# Side-chain changes in a minibinder against an HPt domain-containing protein

The target is an HPt domain-containing protein from Sphingobacterium.

Target sequence: MMDNSDIIREFITLYVAQTPVDEEALRTAIRNNNLNEIASKAHHIKPTMEYIGAFALKDRIITIESLAKEQADINLIKDEFAILEKQLQDLYQELQHYLNSLR

Starting binder sequence: SPQKEAAKQLFLAFFELGDEDAVREFKEKLIAENPDNAKDYEYYFKYIVQLLTAPPPEFRAFFERREKKENQ

Here is the predicted structure of the unmutated complex.
């Protein structure tokens, strides 16, 4: 039977392993200029931002999803994604640091 | 351990499906495949839902620190 620290550790471990895969899928959709795939991949990431309480990241994802659905200029989506990439790298580092502090 | 594996399967389902009702259906399939583990699947499903909606104080403190950084 797992205690709170064990369950939180498993959750964060899975998050930092899976979210970069989801980020790469979104990057590929943007690289391919595939608006439907961009919207789909952004929609997929959105609940994972809620799970971790990353509301600024969630807002960024919503913006990317909306731009794709509105068929906006791909360069607007690329600009938003560049910011998202930096925010996600900061998040991964903070989560890894938090994992290291758990015992 | 079977308990750790049950928790992992349900967390991954939450990441993939993004919806509590969809994960509940998946949990029922897990129980049908492994009836002897039903109590573990039910326990961890409920616990994870509580964790994601009302996180423990130390986990909530982490979110609060991040929120302050984002407001700078």
């Amino acid at each position: 039977m797992m205690d709170n620290s064990d369950i939180i550790r498993e959750f964060i471990t899975l998050y930092v392993a899976q979210t970069p895969v989801d980020e790469e899928a979104l990057r590929t959709a943007i690289r391919n200029n595939n608006l439907n795939e961009i919207a789909s991949k952004a929609h997929h990431i959105k609940p994972t931002m809620e799970y971790i309480g990353a509301f600024a990241l969630k807002d960024r994802i919503i913006t990317i999803e909306s731009l794709a659905k509105e068929q906006a200029d791909i360069n607007l989506i690329k600009d938003e994604f560049a910011i998202l990439e930096k925010q996600l790298q900061d998040l991964y580092q903070e989560l890894q640091h938090y994992l290291n502090s758990l015992r | 351990s079977p308990q750790k594996e049950a928790a992992k399967q349900l967390f991954l389902a939450f990441f993939e499906l993004g919806d509590e009702d969809a994960v509940r259906e998946f949990k029922e399939k897990l129980i049908a495949e492994n009836p002897d583990n039903a109590k573990d699947y039910e326990y961890y499903f409920k616990y994870i839902v509580q964790l994601l909606t009302a996180p423990p104080p130390e986990f909530r403190a982490f979110f609060e620190r991040r929120e302050k950084k984002e407001n700078q």

All structures and effects on binding described here are computed, and none is measured.

## F11Y/Y43F

F11Y/Y43F is predicted to diminish binding relative to the starting design, the first template. Binder F11, in helix 1, rests against target I7, F11 and L14, while Y43, in helix 3, touches target M1. A new hydroxyl may suit that nonpolar patch poorly, but the mutant cannot be placed reliably and neither change is isolated.

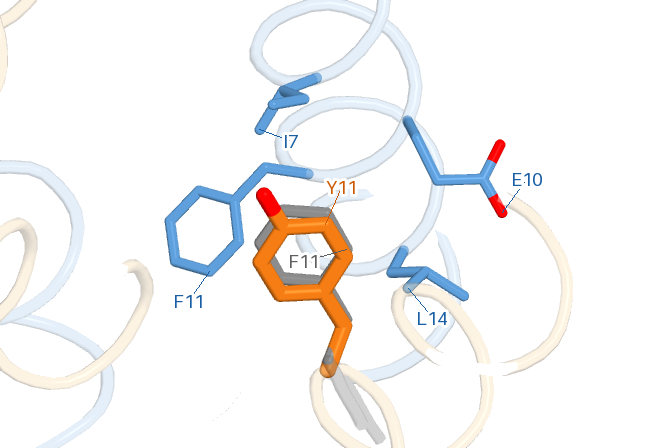
F11Y with target I7, E10, F11 and L14, showing the old side chain in gray, the new in orange and target residues in blue. These views use one predicted model apiece and draw its polar contacts as dashes; the description keeps to bonds found in a majority of the models.

## F11Y/E16Q

Predicted affinity is also lower for F11Y/E16Q. Binder E16, in helix 1, only grazes target H44, and the mutant's pose is uncertain. Since both mutants so far contain F11Y, the tyrosine is the likelier cause.

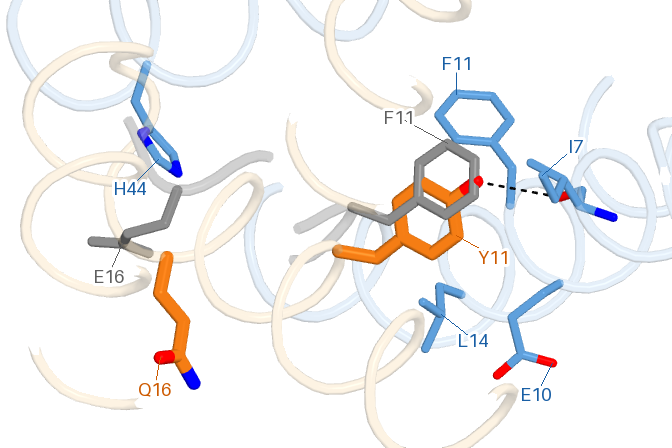
F11Y/E16Q with target I7, E10, F11, L14 and H44.

## F15H/L51M

F15H/L51M lowers predicted affinity. Binder F15, in helix 1, sits among target F11, L14, Y15 and Y51, whereas L51, in helix 3, hardly reaches target I7 and I8. A smaller, more polar histidine may fill the phenylalanine's site poorly, though no dependable pose confirms this.

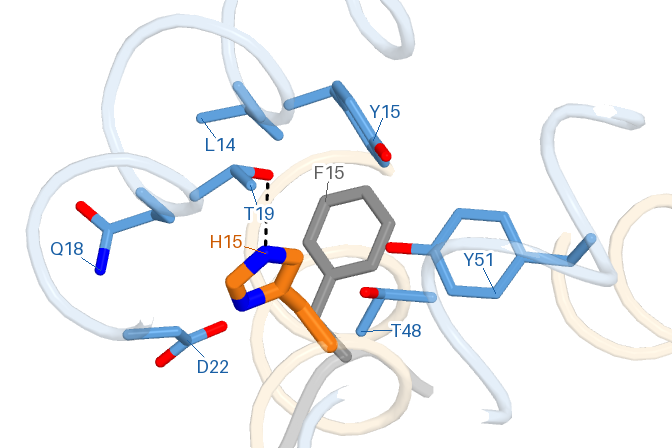
F15H with nearby target residues, including L14, Y15 and Y51.

## A54N

A54N is predicted to diminish binding. This binder loop position has no consistent target contact, and the mutant's placement is unresolved, so contacts do not explain the result.

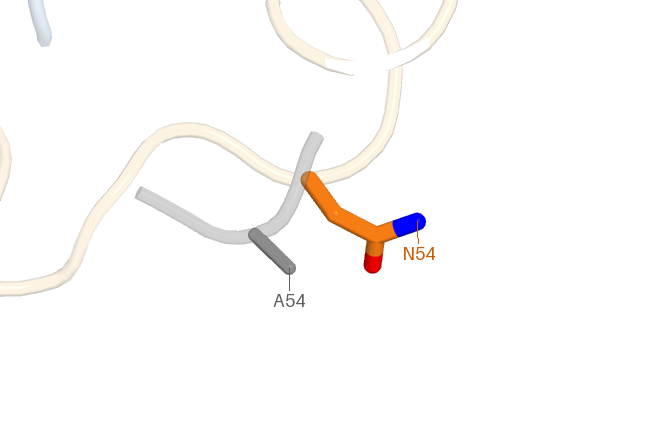
A54N, with no target residue near enough to draw.

## F11R/E16H

With F11R/E16H, predicted affinity is lower. Arginine brings a charge to where binder F11 meets target I7, F11 and L14, which is plausibly costly. The new contacts are uncertain, however, and E16H may contribute.

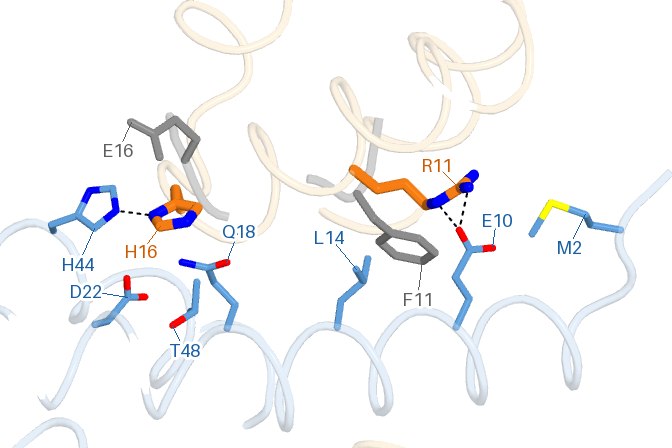
F11R/E16H with target residues including E10, L14 and H44.

## Y47I

Y47I is predicted to diminish binding. Binder Y47, in helix 3, hydrogen-bonds to target N4 and lies against N4 and I7. Isoleucine cannot make that side-chain bond, and its branching near the backbone may fit this helix site badly. Without a reliable pose, both explanations are tentative.

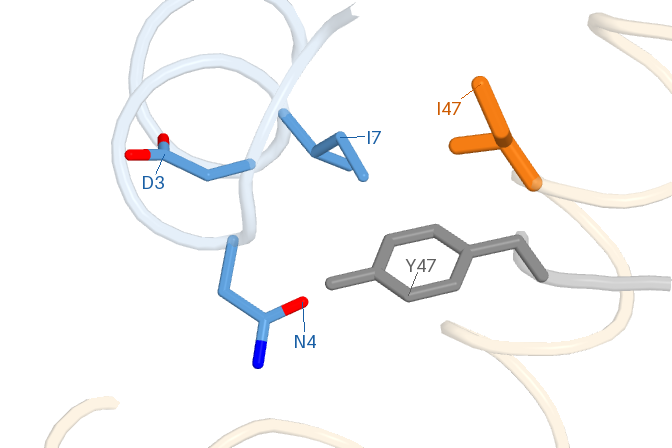
Y47I with target D3, N4 and I7.

## G18H/Y47L

G18H/Y47L is predicted to boost binding and becomes the template. In a binder loop, G18 only skims target P47 and Y51. H18 packs against both and hydrogen-bonds to target Y51 and the H44 backbone. Binder L47 gives up the bond to target N4, so that bond appears dispensable here.

Elsewhere, binder F15 gains a backbone hydrogen bond to target H44 and binder L51 reaches target F11, while binder F14 stops packing against target Y51. The histidine's contacts could explain the gain, but so could adjustments around the leucine.

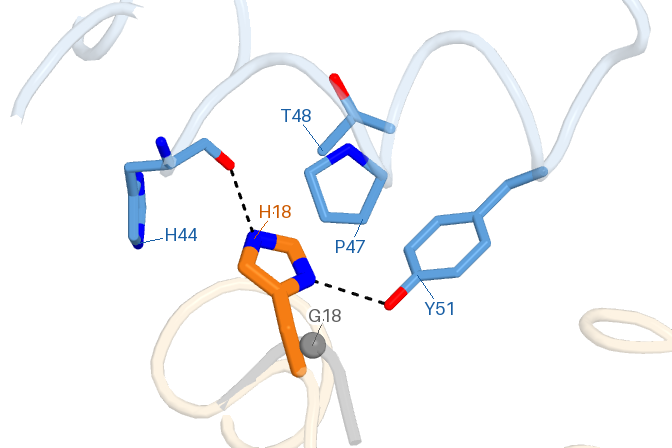
G18H with target H44, P47, T48 and Y51.

## Q3V/L51Y

Predicted affinity is far lower for Q3V/L51Y than for the new template. Binder Q3, in helix 1, touches target M2, and binder L51 meets target F11. Tyrosine may be too bulky or polar there, but the mutant has no trustworthy pose and Q3V could share the blame.

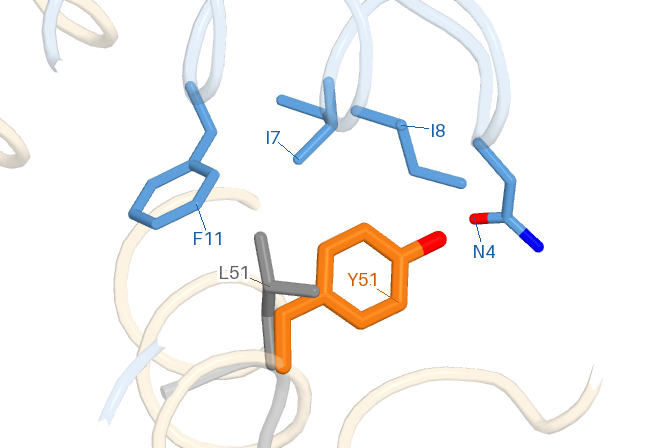
L51Y with target N4, I7, I8 and F11.

## F15V/Y44V

F15V/Y44V is predicted to diminish binding. Binder V15 touches target T48 in place of the ring's contacts with F11, L14, Y15 and Y51. In helix 3, binder V44 loses the tyrosine's hydrogen bond to the target M2 backbone, although binder Q3 and Y43 now bond there. Binder H18 also loses its hold on target Y51. The lost aromatic packing at position 15 seems the less well compensated change.

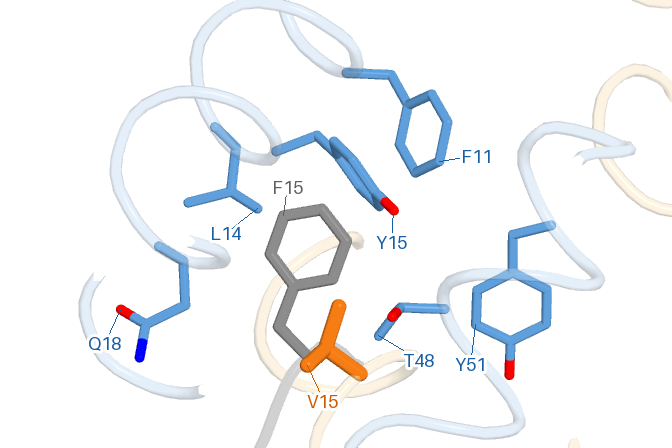
F15V with target F11, L14, Y15, Q18, T48 and Y51.

## Q3W/F59N

Q3W/F59N is predicted to diminish binding sharply. Binder F59, in helix 4, nestles among target I8, F11, I12 and Y98, a hydrophobic surface that a small, polar asparagine probably cannot cover. The mutant's placement is uncertain, and the bulky tryptophan near target M2 may also matter.

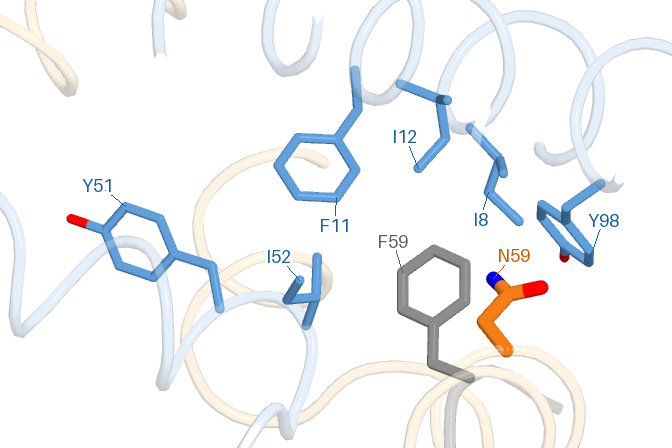
F59N, with the mutant laid onto the template's pose, beside target I8, F11, I12, Y51, I52 and Y98.

## F15Y/L51F

For F15Y/L51F, predicted affinity is lower. Binder Y15 hydrogen-bonds to target T19 and D22 and still touches L14, but leaves target F11, Y15 and Y51. Binder F51 keeps the contact with target F11 and adds I7 and I8. The new bonds may not repay the lost aromatic packing, or the larger ring at 51 may crowd its site.

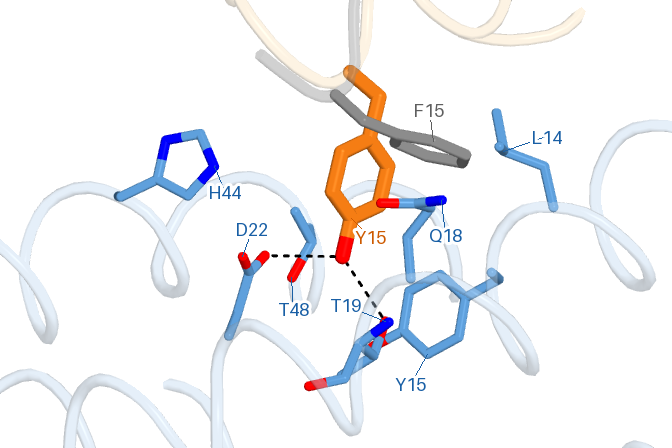
F15Y with target residues including L14, Q18, T19, D22 and T48.

## F15H/L51I

F15H/L51I gives far lower predicted affinity. No reliable pose emerges, but both changed positions contact target F11 in the template. F15H has now fared poorly alongside two different changes, suggesting that its site prefers a nonpolar ring, although both mutants also alter binder L51.

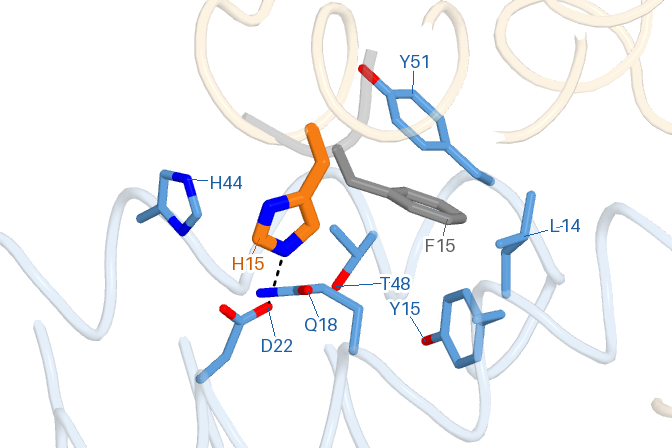
F15H with target residues including L14, Y15, H44 and Y51.

## H18N/R66M

H18N/R66M leaves predicted affinity about the same, and the template stays. Binder N18 preserves the hydrogen bonds to target Y51 and the H44 backbone. In helix 4, binder M66 simply touches target Q87, losing arginine's bond to that residue's backbone and its salt bridge with target D90. Neither the histidine ring nor this salt bridge seems essential, unless opposing effects cancel.

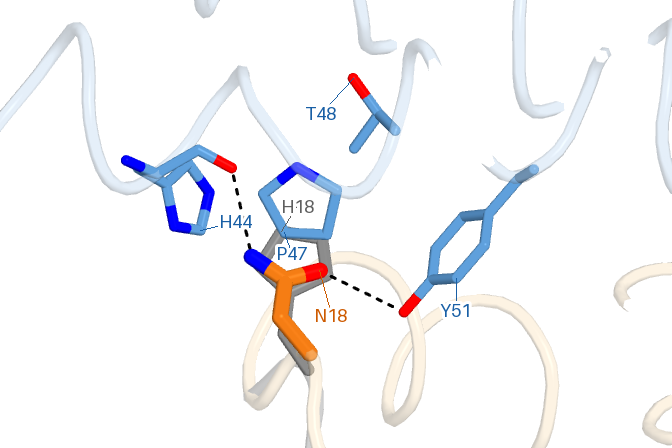
H18N with target H44, P47, T48 and Y51.

## F63L

F63L is predicted to boost binding and is carried forward. In helix 4, binder F63 lies against target G53, A54 and L91, whereas leucine settles against target I52. Binder L47, P56 and E58 also gain contacts with target I7, N4 and I8, respectively. The smaller side chain may let the whole binder seat more closely.

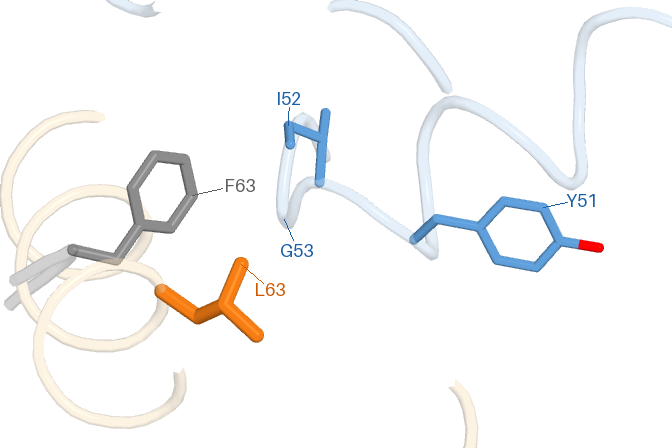
F63L, with the old binder laid onto the new pose, beside target Y51, I52 and G53.

## Y44V

Predicted affinity is higher with Y44V alone, and this mutant becomes the template. Valine only brushes target M2 and I7 and loses the bond to the M2 backbone. Binder Q3 takes up that bond, and both Q3 and A7 pack against target M2, perhaps using space the tyrosine vacates. This points to F15V as the liability in F15V/Y44V, though the templates differ.

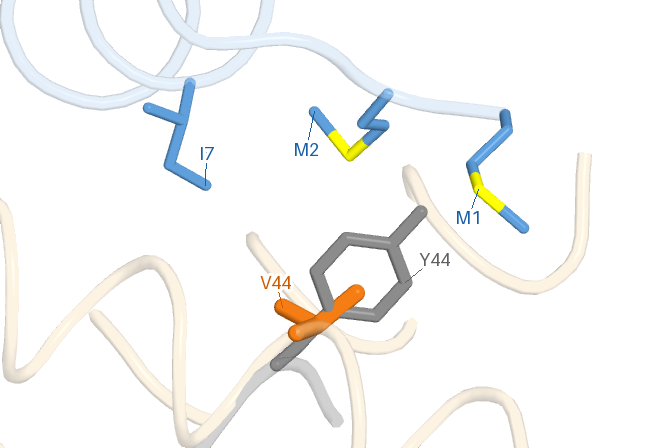
Y44V with target M1, M2 and I7.

## H18G/L63Q

H18G/L63Q is predicted to boost binding, and both changes are kept. Binder G18 loses the histidine's contacts but hydrogen-bonds to target Y51 through its backbone, and binder F14 again leans on that ring. Binder Q63 replaces leucine's packing against target I52 with a hydrogen bond to its backbone, while binder L51 gains target I7 and I8. Either change could drive the gain, but histidine at 18 is evidently unnecessary in this setting.

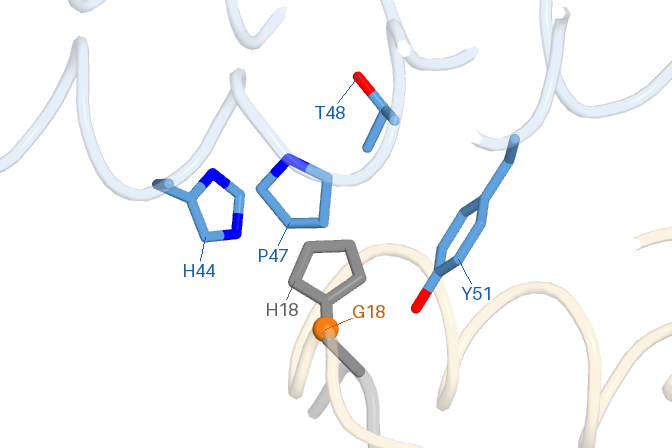
H18G with target H44, P47, T48 and Y51.

## The resulting design

The last template is the best of the series, with far higher predicted affinity than the start and a confidently modelled interface. With position 18 back to glycine, its net changes are Y44V/Y47L/F63Q.

Final sequence: SPQKEAAKQLFLAFFELGDEDAVREFKEKLIAENPDNAKDYEYVFKLIVQLLTAPPPEFRAFQERREKKENQ

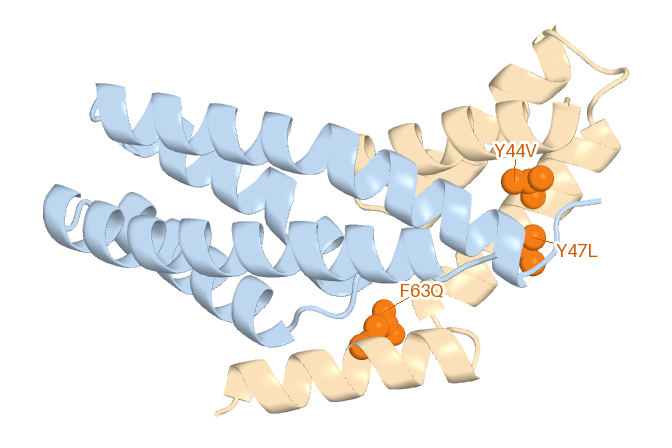
The final complex, with the target pale blue, the binder pale orange and the side chains of Y44V/Y47L/F63Q as orange spheres.

## What the target wants from a binder

The predictions favor a hydrophobic core of phenylalanines at binder positions 11, 15 and 59 and leucine at 51, together covering target I7, I8, F11, I12, L14, Y15 and Y98. Polar or charged replacements there, a small residue at 15 and aromatic rings at 51 look best avoided, although all that evidence comes from paired changes.

Around this core, the predictions favor less bulk. Valine suits binder position 44, beside target M2. At 47 the best design has leucine, whereas isoleucine alone lowers predicted affinity. At 63, leucine or glutamine can engage target I52, through packing or a bond to its backbone.

Binder position 18 accommodates glycine, histidine or asparagine, each able to hydrogen-bond to target Y51, and alanine is preferred to asparagine at 54. The salt bridge from binder R66 appears less important than keeping the hydrophobic core intact.